Designing a minibinder against a FLYWCH-type domain

The target was a FLYWCH-type domain-containing protein from Cucujiformia.

Target sequence: MGAFSPSMFLEGFIHVGAGTKNPKIILDSNEFTINTRQGSRTRWRCTQYFKCKCAATLVTYGRVVNVNRFHNHPPMNPKLSEHYLVQAVTIVRTGKH

Starting binder sequence: SELRRLAERLRRVMRRIADGARVRARAAQNSSGSIAVQIEIYDPNAAAAGEEGGRDEMRFLFRSLRQMRRFIRDLEQ

Here is the predicted structure of the unmutated complex.
Amino acid sequence: MGAFSPSMFLEGFIHVGAGTKNPKIILDSNEFTINTRQGSRTRWRCTQYFKCKCAATLVTYGRVVNVNRFHNHPPMNPKLSEHYLVQAVTIVRTGKH
Amino acid sequence: SELRRLAERLRRVMRRIADGARVRARAAQNSSGSIAVQIEIYDPNAAAAGEEGGRDEMRFLFRSLRQMRRFIRDLEQ
């Protein structure tokens, strides 16, 4: 069974697209766009929501990223352009069924 | 107990990160020493959007009180 360190589950990095209106997050080789944003809370939706009916979402509170659901498709491996910035975050994987 | 004190610290830092939203924390330690902390954030913005019954749930898993203490300290900074 894998040699998981505590930092693999609680500390991580995301790539954040520096768009003006519609920033994106890349996490686990999949891309997310904003679904709703109010106050400190942002809900992000997998870009494969419409085509693949993917239910994967993130909810962010500042540097804390809660990963709620699994993707129903393999990683899409989006290209990382120079416009994506690496941001250190705390990743919580709650995993709802 | 130290578990209760650490769980309260985690609750407070999550409340700060969530702009003062109401936060509840429940912590339990099993016989192997591992710790689970369930954090519930009752965010009016989630409620207004009709999401998740107006709350977010997070489940933090720690292997020990020492790991939990270190994690909370880092998050507080």

All structures and effects on binding were computed rather than measured.

Trial 1 introduced I39M, R63K and F71T into the starting binder, the first parent. F71, in the third helix, had rested against target L10 and T90, binder R63 had grazed target F9, and I39 had lacked a steady partner. The variant scored far below the parent. It could not be placed reliably on the target, and no single mutation could be blamed.

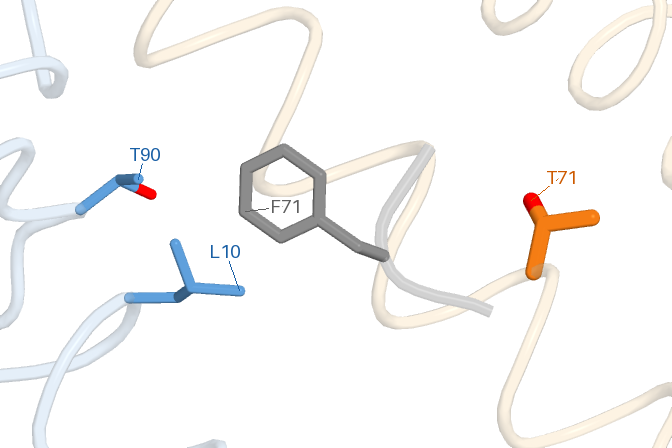
F71T overlaid on the parent's pose near target L10 and T90, with the old side chain gray, the new one orange and target residues blue. Here and below, any dashes link polar atoms that lie close in one sampled model; only those that persist from model to model count as bonds in the text.

Trial 2 made D56H and E57K in the third strand. D56 had formed a salt bridge with target R41 and a hydrogen bond with target Y61, while E57 had a backbone hydrogen bond to target N66. The pair was predicted to be severely damaging, leaving no dependable pose. Replacing two acids near an arginine probably spoiled the charge match.

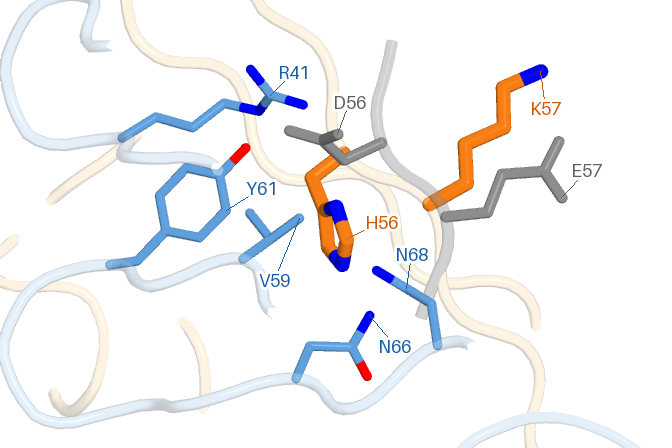
D56H and E57K near target R41, Y61 and N66.

Trial 3 tested F71T alone, replacing the ring that lay against target L10 and T90. It greatly underperformed in silico, and its placement was uncertain. This parent apparently depended on hydrophobic contact that the smaller threonine could not supply.

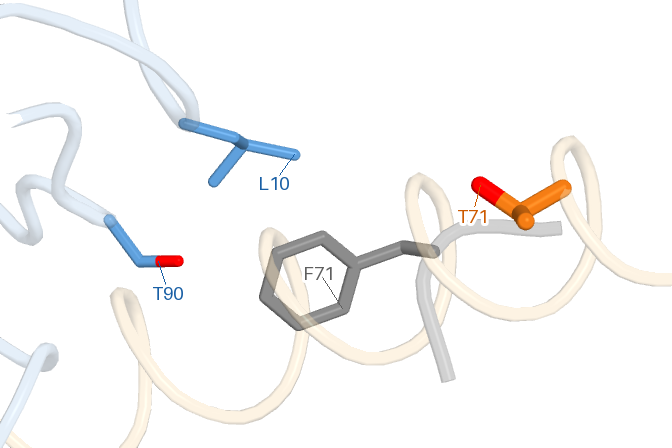
F71T overlaid on the parent's pose beside target L10 and T90.

Trial 4 combined I17T, D19I and M58V. I17 and M58 had both touched target Y61 and V64, and D19 had hydrogen-bonded to target S40. The set was predicted to be strongly deleterious. No clear binding mode emerged, perhaps because nonpolar packing and polar bonding were disturbed together.

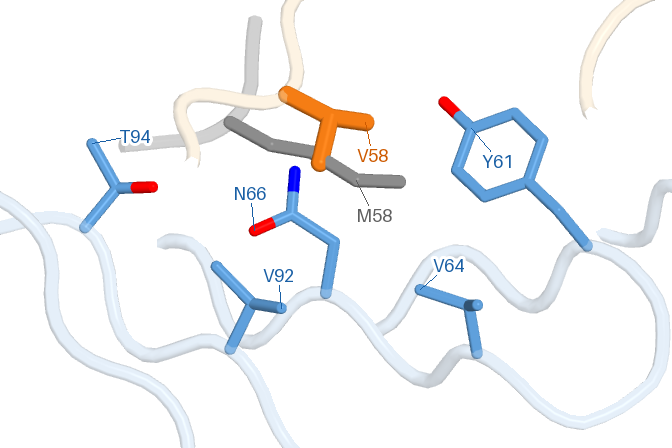
M58V among target Y61, V64 and N66.

Trial 5 made I17Y, E51N and L75T. I17 had leaned on target Y61 and V64, E51 had paired with target R41 and R43, and L75 had brushed target R63, V64 and T90. The variant scored below the parent and lacked a reliable pose. Crowding by tyrosine and loss of charge were both possible causes.

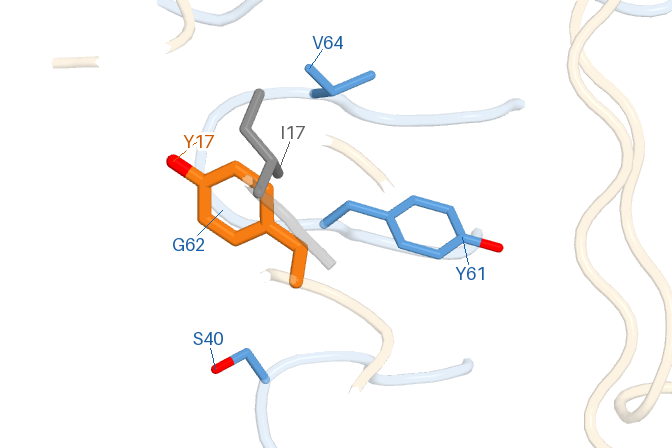
I17Y near target S40, Y61 and V64.

Trial 6 made only M58L, at a strand position nestled against target Y61, V64 and N66. It was predicted to be damaging, with no settled placement. Leucine is also hydrophobic, so the site may have needed methionine's flexible, unbranched shape.

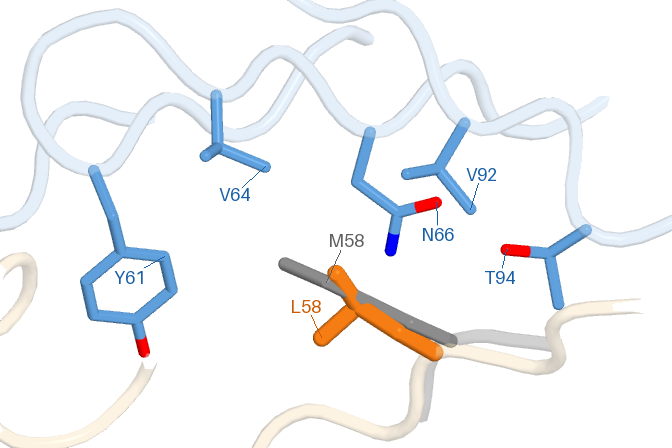
M58L beside target Y61, V64 and N66.

Trial 7 brought together A18Y, E52R and M58I. A18 and M58 had both contacted target Y61, whereas E52 had no lasting contact. The variant fell far below the parent in silico and had no trustworthy pose. Another branched residue at 58 fitted the shape argument, although the added bulk at 18 could also have mattered.

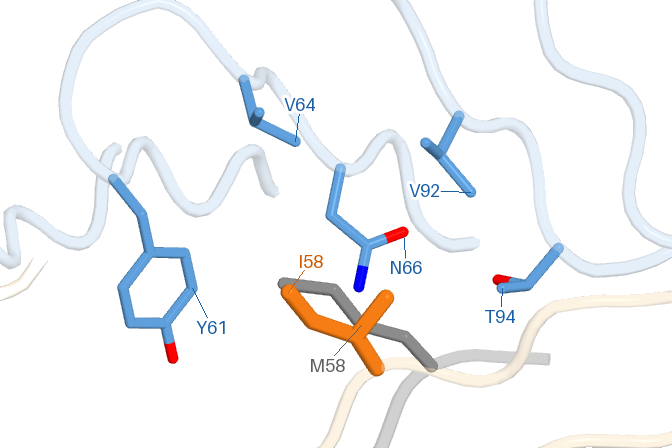
M58I with target Y61, V64 and N66.

Trial 8 made M14F in the first helix and L61E in the third strand. M14 had touched target V64, and L61 had skimmed target L10. The pair was predicted to be beneficial, and the variant became the parent. F14 reached target Y61 as well as V64, while E61 grazed target F9. The binder shifted, gaining a salt bridge from D43 to target R41 and losing D19's hydrogen bonds to target S40. Either mutation could have driven the gain.

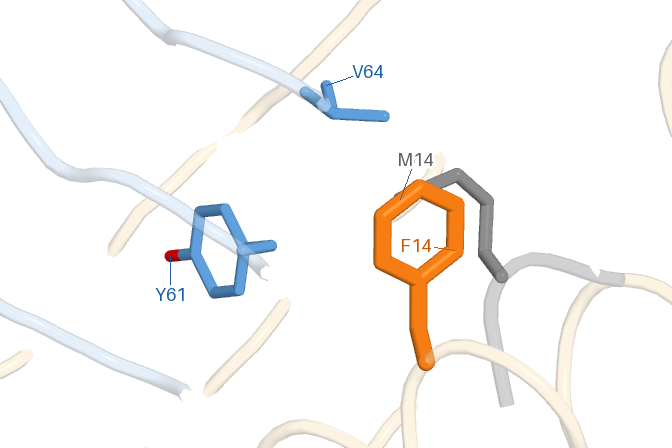
M14F beside target Y61 and V64.

Trial 9 made D43S and D56N. D43 had paired with target R41, and D56 had hydrogen-bonded to target Y61 and N66. The result scored far below the parent and could not be positioned with confidence. As in trial 2, removing acids near the target's arginines was a plausible cause.

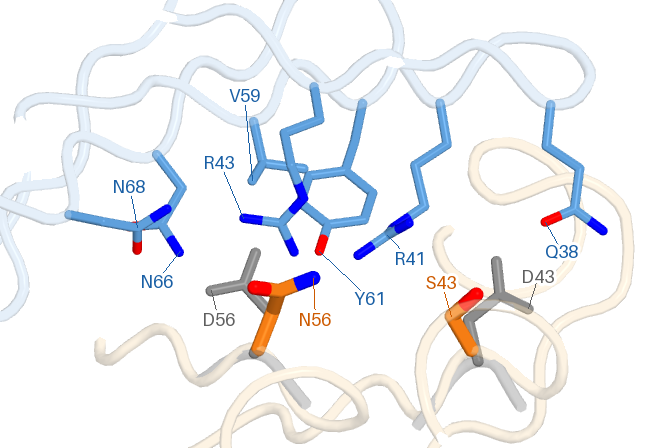
D56N and D43S overlaid on the parent's pose near target R41, Y61 and N66.

Trial 10 combined N45K and A46E, in the second helix, with F71T. N45 had brushed target Q38, A46 had no steady partner, and F71 had lain against target F9 and T90. This variant outperformed the parent in silico and replaced it. E46 met target Q38 and formed salt bridges with target R41 and R43, while K45 and T71 only grazed target Q38 and L10, respectively. The new charge pairs, or the earlier shift in pose, may have made the ring at 71 dispensable, unlike in trial 3.

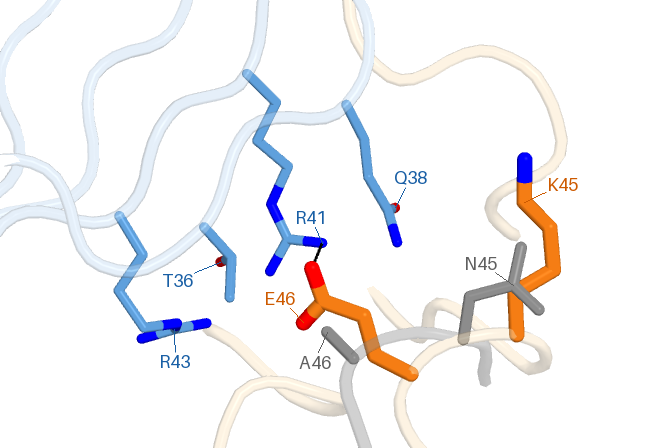
A46E and N45K near target Q38, R41 and R43.

Trial 11 introduced F14H and L75Y. Both old side chains had pressed on target V64, and F14 also on target Y61. The mutations were predicted to be highly deleterious, and no reliable complex emerged. A polar histidine or a bulky tyrosine may have suited this hydrophobic patch poorly.

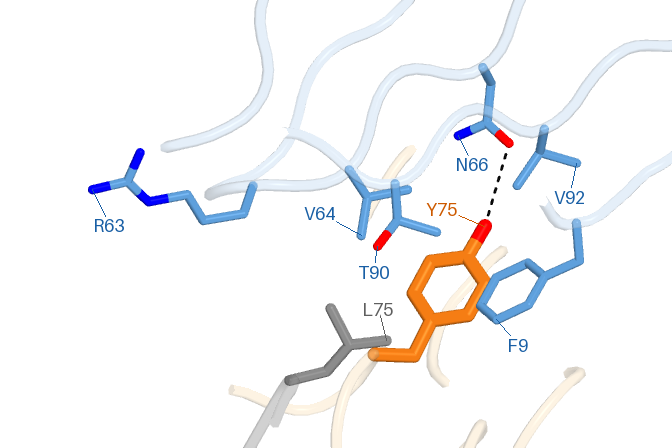
L75Y near target R63, V64 and T90.

Trial 12 made F14M, K45D and A47E. F14 had contacted target Y61 and V64, K45 had skimmed target Q38, and A47 had no stable contact. The set was predicted to be neutral, so the parent stayed. M14 touched target V64, D45 still skimmed target Q38, and E47 found no partner. New hydrogen bonds to target S40 perhaps offset the loss of D43's salt bridge to target R41.

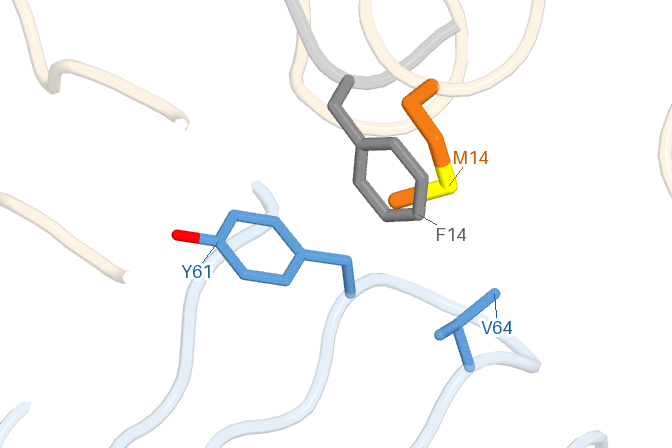
F14M near target Y61 and V64.

Trial 13 made I41M and R59K, in the second and third strands. I41 had rested on target Y61, and R59 had met target T94 through packing and a backbone hydrogen bond. The variant underperformed badly in silico. In a shifted pose, M41 contacted target Y61 and V64, but K59 hardly reached target T94, and F14 and I17 left target Y61. The new contacts seemingly did not make up for those displaced.

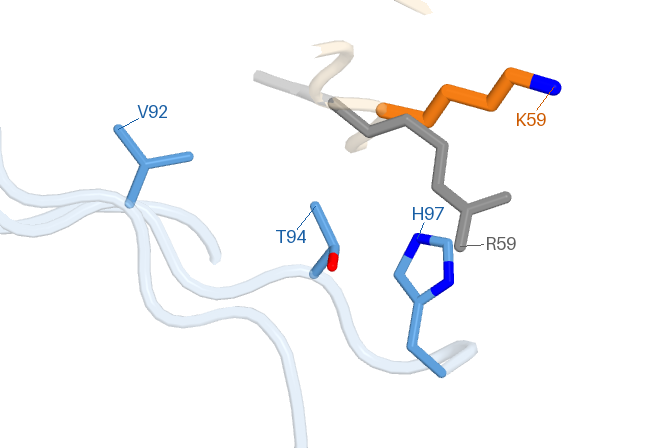
R59K beside target V92, T94 and H97.

Trial 14 tested F14M by itself, removing the ring that touched target Y61 and V64. It was predicted to be advantageous and was carried forward. M14 kept only target V64, but A18 regained target Y61, and I17 and D19 hydrogen-bonded to target S40, while D43 and G53 lost bonds to the target's arginines. Methionine probably let the first helix settle more favorably. In hindsight, this hinted that L61E had helped in trial 8, and that K45D and A47E together had cancelled a gain in trial 12.

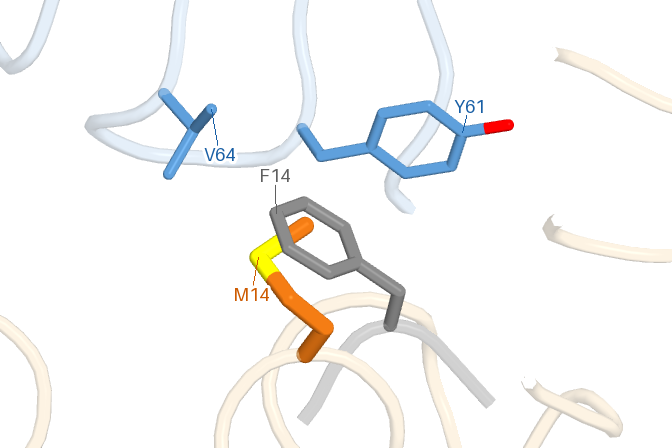
F14M with target Y61 and V64.

Trial 15 paired M58A with R63H. M58 had lain across target V64, N66 and V92, and binder R63 against target M8. The pair scored far below the parent, with no dependable pose. Alanine was probably too short to fill methionine's space, though R63H may have contributed.

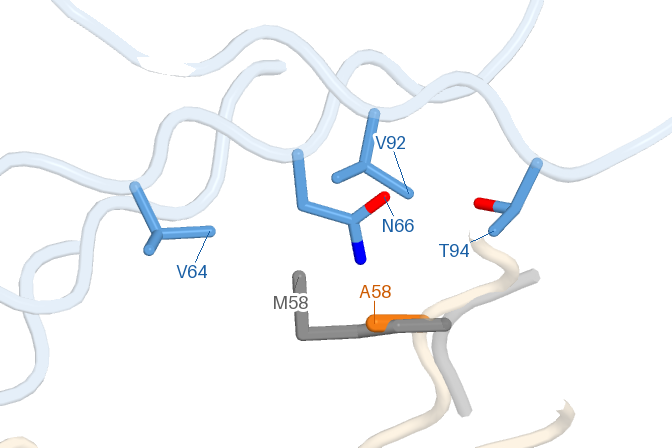
M58A among target V64, N66 and V92.

Trial 16 made D43N and D74A. D43 had only brushed target Q38, while D74 had held target R63 by a salt bridge and a backbone hydrogen bond. The mutations were predicted to be tolerated, without a gain, and the parent remained. N43 made only glancing contacts and A74 kept the backbone bond, suggesting that neither charge was essential.

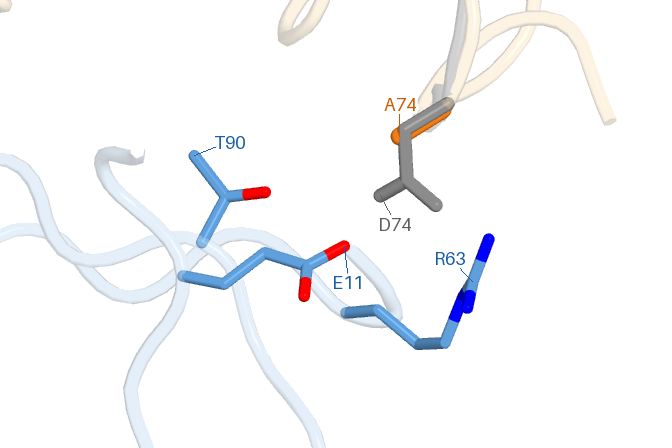
D74A near target E11, R63 and T90.

Trial 17 combined S32D, E61N and T71F. S32 had no regular partner, E61 had formed a salt bridge with target K96, and T71 had touched target L10. The combination was predicted to be very damaging. D32 remained unengaged, N61 grazed target F9, and F71 met target T90. The binder shifted, separating M14 from target V64 and losing hydrogen bonds to target S40. The larger ring may have favored this different pose, but its effect was not isolated.

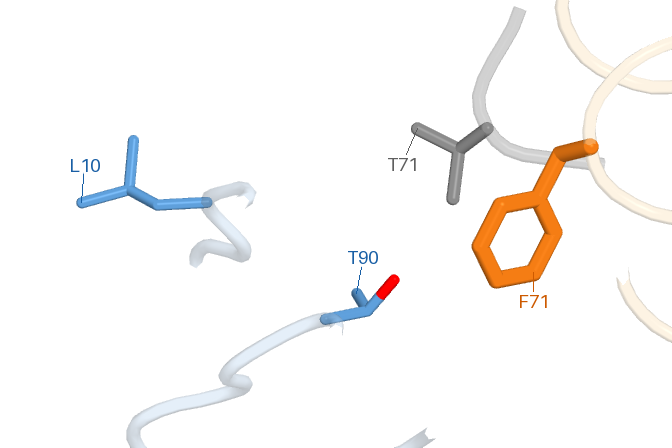
T71F beside target L10 and T90.

Trial 18 made E61Q alone, removing the charge that paired with target K96. It scored about level with the parent, which was retained. Q61 only brushed target L10, so the salt bridge apparently added little.

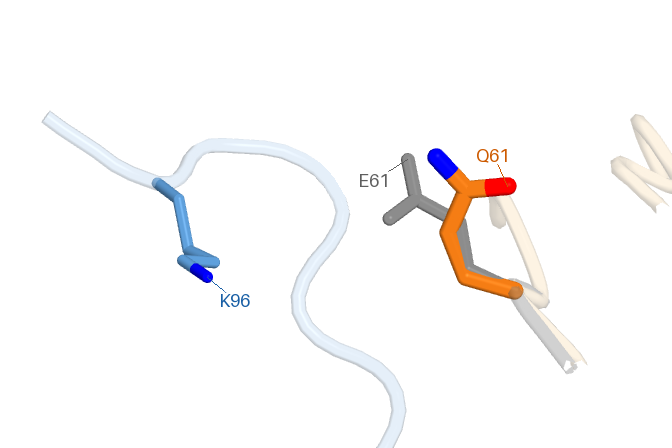
E61Q with target K96.

The best design was that of trial 14, which scored far above the start. It carried N45K, A46E, L61E and F71T, with methionine restored at position 14.

Final binder sequence: SELRRLAERLRRVMRRIADGARVRARAAQNSSGSIAVQIEIYDPKEAAAGEEGGRDEMRFEFRSLRQMRRTIRDLEQ

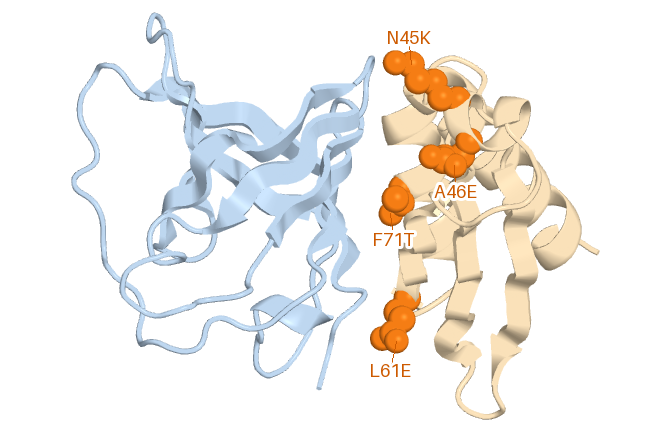
The final complex, with the target pale blue, the binder pale orange and side chains that differ from the start as orange spheres.

Overall, the predictions favored a binder that covered target Y61 and V64 with nonpolar side chains: M14, I17, A18, I41, M58 and L75. Flexible methionine was preferred over leucine at 58 and, in the later parent, over phenylalanine at 14. The third strand added backbone hydrogen bonds from E57 and R59 to target N66 and T94, and set F60 and F62 against target V92 and L10, while D19 bonded to target S40.

The predictions also favored acids facing target R41 and R43, notably D56 and possibly E46, although E46's salt bridges were not among the final design's main contacts. Charges at binder positions 43, 61 and 74 appeared optional by the end, and threonine at 71 was accepted only alongside other changes. The changes to avoid, judged mostly from combined mutations, were branched or short residues at 58, polar or bulky replacements around target Y61 and V64, and loss of the acid at 56.